Scientist: Which surface does this 63-residue minibinder cover on its target, a barstar (barnase inhibitor) domain-containing protein from Bacteroidales?

The target sequence is: MIDFYNEELGISFSLEYNEFDILKPIFDEFHRKTGLSIDEYGDTRLIIDNLSLIKNIAIDFGNQETYKNTRVLIQSFIRNLETITKGGYYFLVTGD

The starting binder is: QLDPDLSENDVNVFFIGTKVTVVVWNDDGSARLYTIPGDPSEADKPMTPERRAAYYREAAAAQ

Colleague: It covers a helix end and loop, from target Arg32 to Leu36, and a largely hydrophobic patch around Leu46, Ile47 and Tyr90, bordered by Arg45 and Asp49. All structures and binding outcomes here are computational estimates, not measurements. Each step mutates the reference, meaning the best design so far.

Scientist: Is the P46A variant a poorer binder than the starting design?

Colleague: No, it is predicted to be equivalent, so the reference stays. Proline and alanine at this binder loop position both just graze target Arg32, suggesting that the rigid ring adds little here.

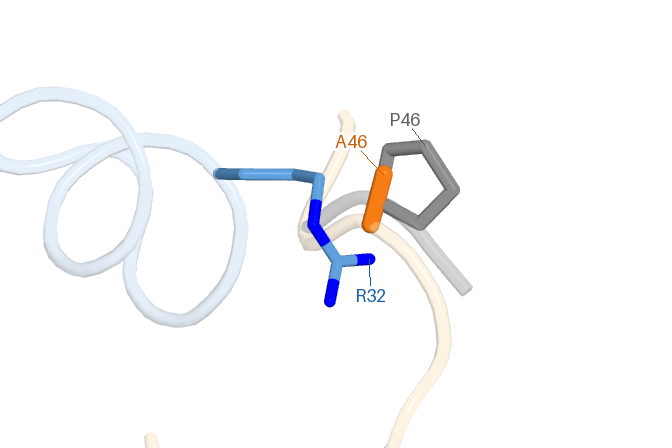
P46A beside target Arg32, with the old side chain gray, the new one orange and the target blue. Dashes in these pictures mark polar contacts in a single prediction; the text goes by what most predictions agree on, which may be fewer bonds.

Scientist: If we swap in A31W, does the binder hold on any differently?

Colleague: Yes, it is predicted to hold less well. Ala31, on the binder's third strand, rests against target Tyr90, whereas the variant cannot be placed reliably. Tryptophan may be too bulky there, and alanine stays.

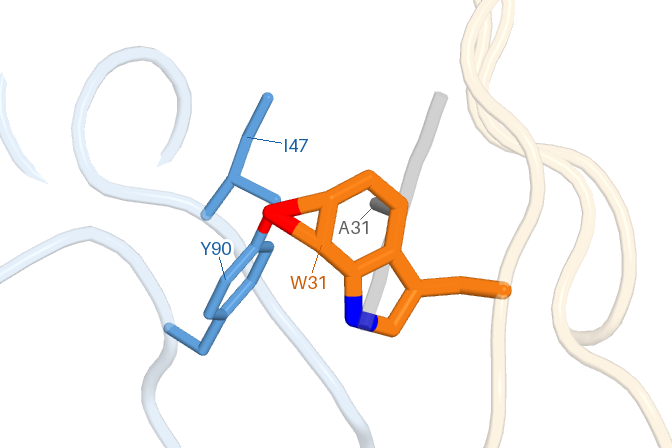
A31W with target Ile47 and Tyr90.

Scientist: Is the K45A variant a stronger binder?

Colleague: No, it is expected to bind about as well, and is not kept. Lys45, in a binder loop, only brushes target Arg32. The variant's placement is uncertain, so its contacts cannot be compared.

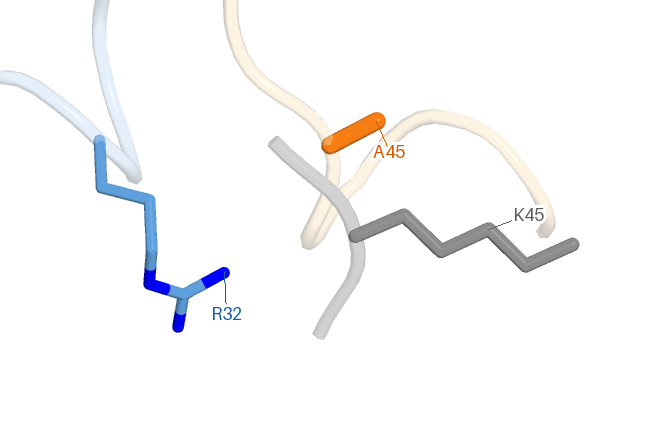
K45A with target Arg32.

Scientist: Predict the consequence of N12W for target engagement.

Colleague: Probably weaker engagement, by the prediction, so Asn12 remains. It sits on the binder's first strand against target Leu36. With tryptophan no dependable arrangement emerges, perhaps because the large ring does not fit where the small amide does.

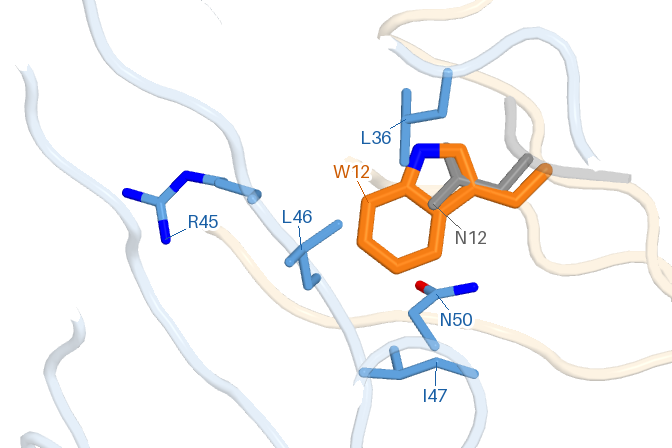
N12W laid onto the earlier design's pose, with target Leu36, Arg45, Leu46, Ile47 and Asn50.

Scientist: With R52K, does the binder become less sticky toward the target?

Colleague: No, it is predicted to become stickier, and this is the new reference. From the binder's first helix, lysine hydrogen-bonds to the backbone of target Gly35, just as arginine does. Elsewhere, binder Asn9 gains packing against target Leu36 and a hydrogen bond to the Ser37 backbone. The shorter side chain may let the partners settle together better.

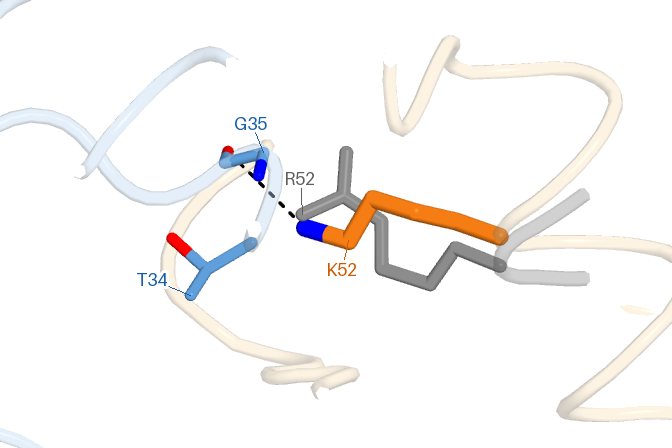
R52K with target Thr34 and Gly35.

Scientist: Does N26D leave the binding affinity intact?

Colleague: Yes, predicted affinity is intact, and the reference is unchanged. Asn26, on the binder's second strand, skims target Arg45. Aspartate could in principle pair with that positive charge, but it makes no lasting target contact.

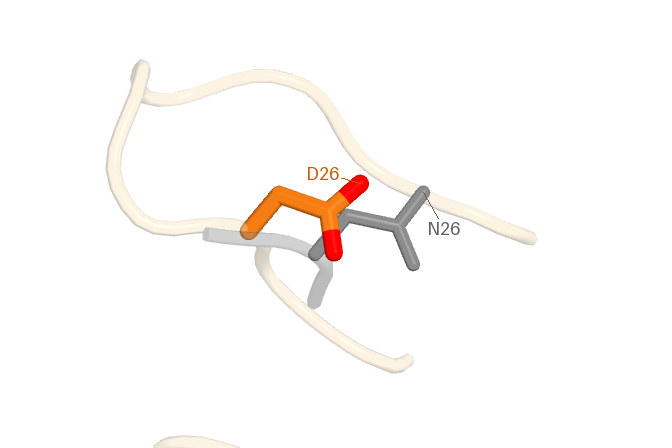
N26D, with no target residue near enough to draw.

Scientist: Is the L33K variant a poorer binder than the reference?

Colleague: No, it is computed to be equivalent, so leucine stays. Leu33, on the binder's third strand, lies against target Tyr89, while lysine only grazes Ile47 and Asp49. Binder Phe14 also leaves target Thr34, and the contacts do not explain why these losses are tolerated.

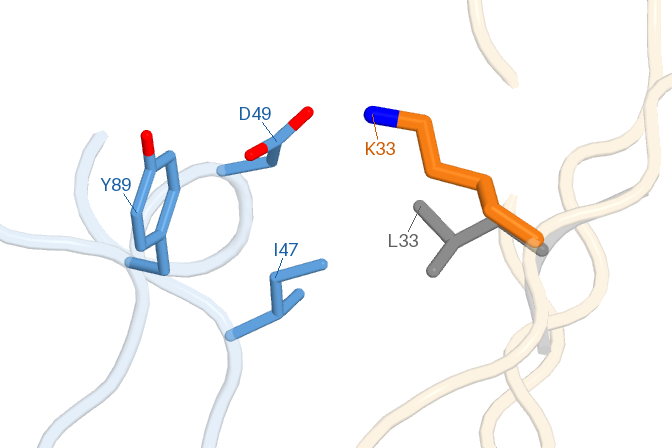
L33K with target Ile47, Asp49 and Tyr89.

Scientist: If we swap in M47T, does the binder's hold change?

Colleague: Yes, its predicted hold weakens, so Met47 is retained. This binder loop residue makes a backbone-to-backbone hydrogen bond with target Arg32 and lies over Thr34 and Gly35. The variant has no trustworthy placement; short, branched threonine may be unable to cover that helix end.

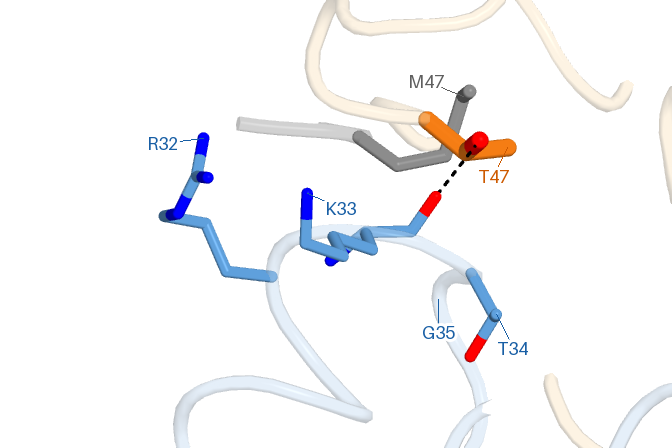
M47T with target Arg32, Lys33, Thr34 and Gly35.

Scientist: Is the K45R variant a stronger binder?

Colleague: No, modelled binding is about the same, and lysine stays. Either side chain only just reaches target Arg32. Since alanine is tolerated too, this loop position seems to need neither length nor charge.

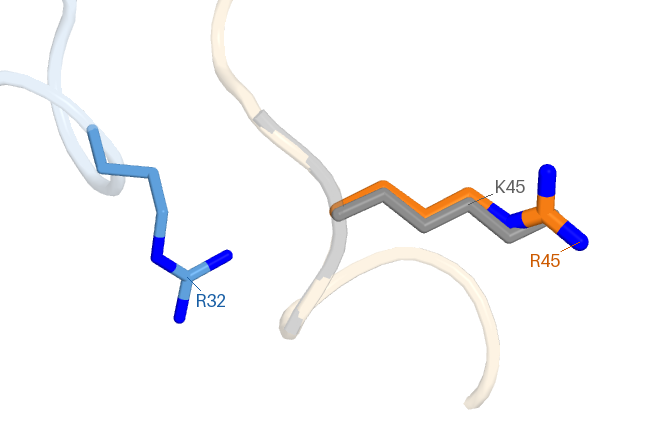
K45R with target Arg32.

Scientist: What do you predict V13A does to target engagement?

Colleague: Much stronger engagement is expected, and the mutation joins R52K in the reference. Val13, on the binder's first strand, hardly meets target Lys33 and Thr34, but Ala13 forms a backbone-to-backbone hydrogen bond with Thr34. Removing valine's branches plausibly lets the main chains approach.

Binder Asp10 also gains a salt bridge with target Arg45, binder Asn26 a backbone hydrogen bond to that arginine, and binder Asn12 packing against target Thr34. In exchange, binder Phe14 and Ile16 come away from target Ile47 and Asp49, respectively.

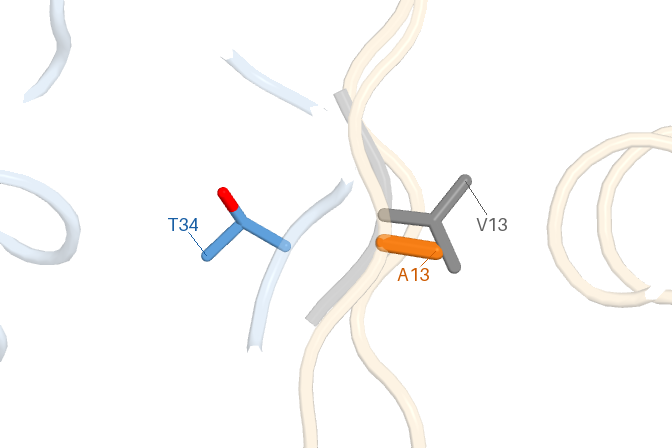
V13A with target Thr34.

Scientist: With E8D, does the binder become less sticky?

Colleague: No, it is modelled as stickier, so the reference takes on Asp8. In this binder loop, both acids make only glancing contact with target Gly35. The side chain shortens and keeps its charge, but the contacts do not account for the gain.

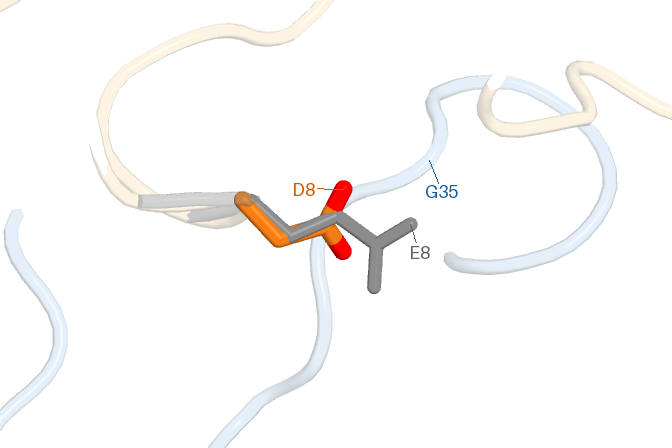
E8D with target Gly35.

Scientist: Does N12V leave affinity intact?

Colleague: No, predicted affinity drops sharply, and asparagine stays. Binder Asn12 now nestles against target Thr34 and Leu36 and hydrogen-bonds to Asn50. Valine keeps only Leu36, although binder Phe14 and Ile16 regain target Ile47 and Asp49. Together with the tryptophan result, this suggests a site suited to a compact polar side chain.

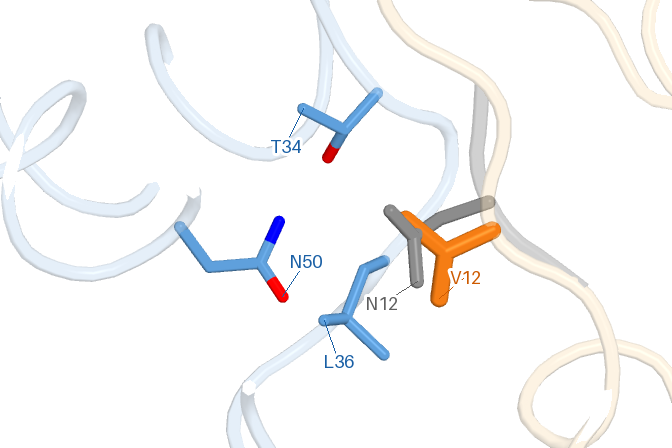
N12V with target Thr34, Leu36 and Asn50.

Scientist: Is the S41A variant a poorer binder?

Colleague: No, an equivalent one in the prediction, and the reference stands. Neither serine nor alanine in this binder loop touches the target consistently, so the hydroxyl appears dispensable.

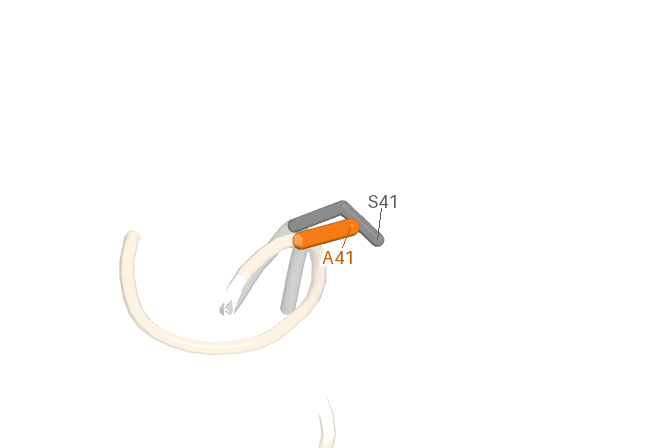
S41A, with no target residue near enough to draw.

Scientist: With V23M swapped in, does the binder hold on differently?

Colleague: Yes, it is predicted to hold far less well, so valine remains. Both residues press against target Ile47 from the binder's second strand. Binder Ala31 gains a backbone hydrogen bond to target Tyr90, but binder Asn12 loses its bond to target Asn50. The longer methionine may nudge the sheet out of position.

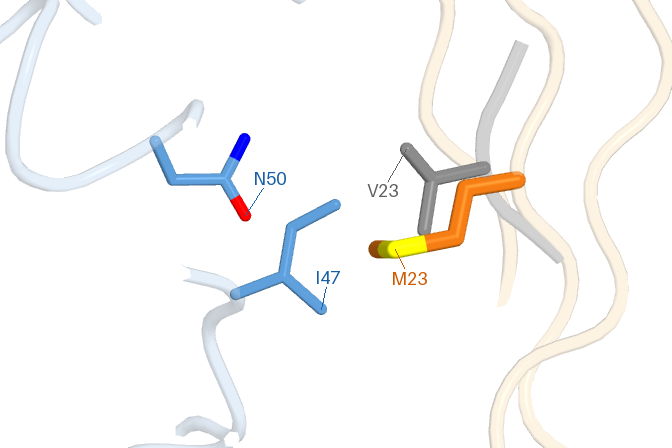
V23M with target Ile47 and Asn50.

Scientist: Is the M47Y variant a stronger binder?

Colleague: No, it is computed to be far weaker, and is dropped. Tyrosine preserves methionine's backbone bond to target Arg32 and its packing over Thr34 and Gly35. However, binder Asn9 loses target Leu36 and Ser37, and binder Asn12 loses Thr34. New packing by binder Phe14 on target Ile47 and Asn50, and by binder Ile16 on Asp49, does not compensate. With threonine also unfavorable, the site seems to prefer a long, slim, flexible chain.

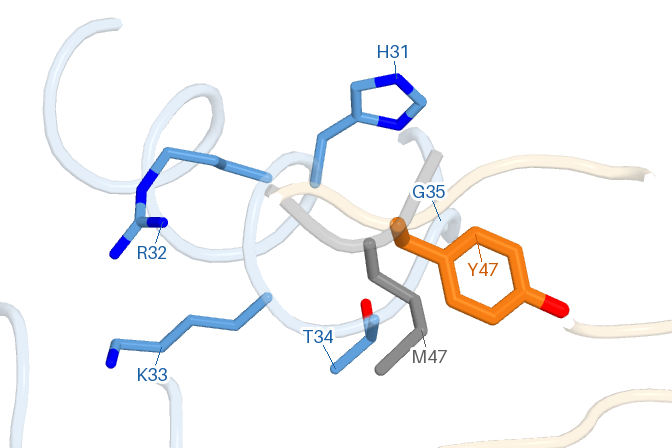
M47Y with target His31, Arg32, Lys33, Thr34 and Gly35.

Scientist: Predict how W25Y affects target engagement.

Colleague: Engagement is expected to be much weaker, so tryptophan stays. From the binder's second strand, Trp25 spans target Arg45, Leu46, Ile47 and Tyr90. Tyrosine retains only Arg45, and binder Val23 loses target Ile47 too. The smaller ring probably cannot cover this hydrophobic patch.

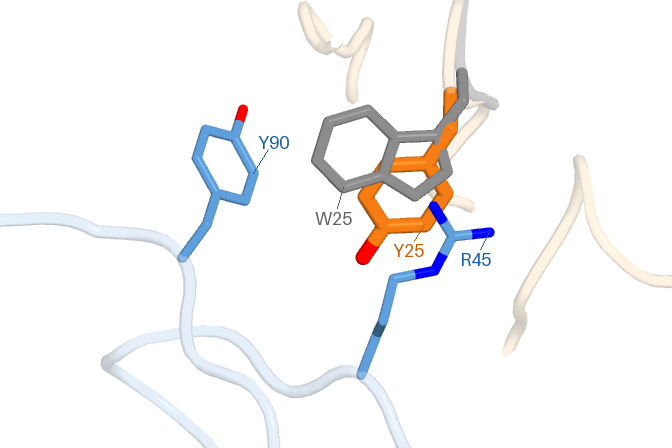
W25Y, with the old binder laid onto the new pose, beside target Arg45 and Tyr90.

Scientist: Does N9H make the binder less sticky?

Colleague: Yes, it is predicted to be less sticky, and is set aside. Binder Asn9 reaches from its loop to touch target Leu36 and hydrogen-bond to the Ser37 backbone; histidine makes no stable contact. The binder shifts, its Asn12 losing target Thr34, Leu36 and Asn50 while its Phe14 picks up Leu36, Ile47 and Asn50. The ring may be unable to reproduce the amide's bonding geometry.

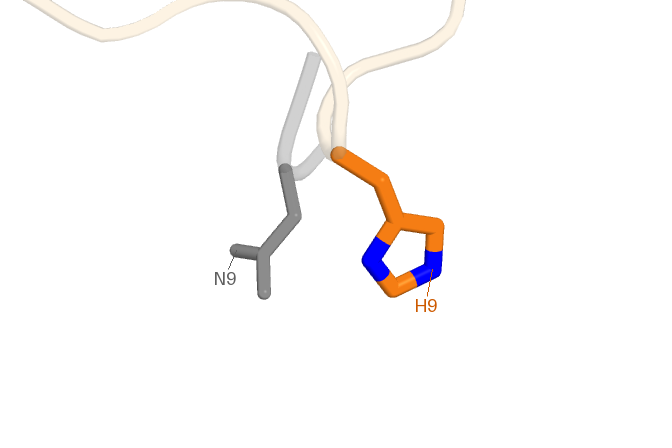
N9H, with the old binder laid onto the new pose and no target residue near enough to draw.

Scientist: Which design is best overall?

Colleague: E8D/V13A/R52K, which is predicted to bind far better than the start and has a confidently modelled interface.

Its sequence is: QLDPDLSDNDVNAFFIGTKVTVVVWNDDGSARLYTIPGDPSEADKPMTPERKAAYYREAAAAQ

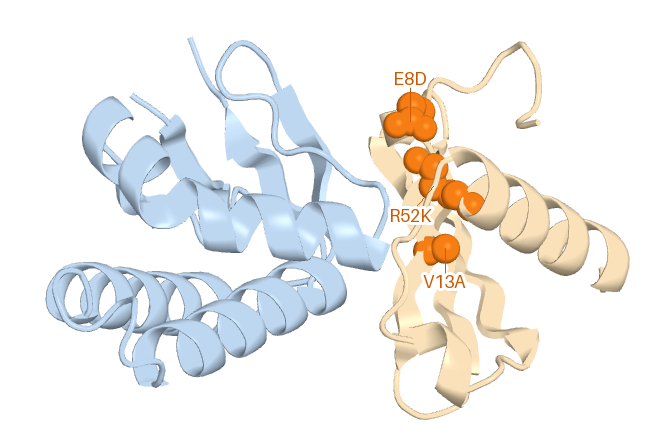
The final complex, with the target pale blue, the binder pale orange and the E8D/V13A/R52K side chains as orange spheres.

Scientist: What does this target want from a binder?

Colleague: On the target's hydrophobic patch, the predictions favor a broad aromatic ring at binder Trp25, with compact Val23 beside it. Along the target's helix end and loop, they favor hydrogen bonds to the backbone, made by the binder's small Ala13, flexible Met47, Lys52 and Asn9. They also favor a small amide at binder Asn12, reaching target Asn50, and the shorter acid at binder position 8, for unclear reasons. Binder Asp10 pairs with target Arg45, though no mutation tests it directly.

They disfavor extra bulk at binder positions 23 and 31, a smaller ring at 25, threonine or tyrosine at 47, and losing the amides at 9 and 12. The mutations at 26, 33, 41, 45 and 46 matter little. Overall, the predictions favor a close fit, with each gain coming from a slightly smaller side chain of similar chemistry.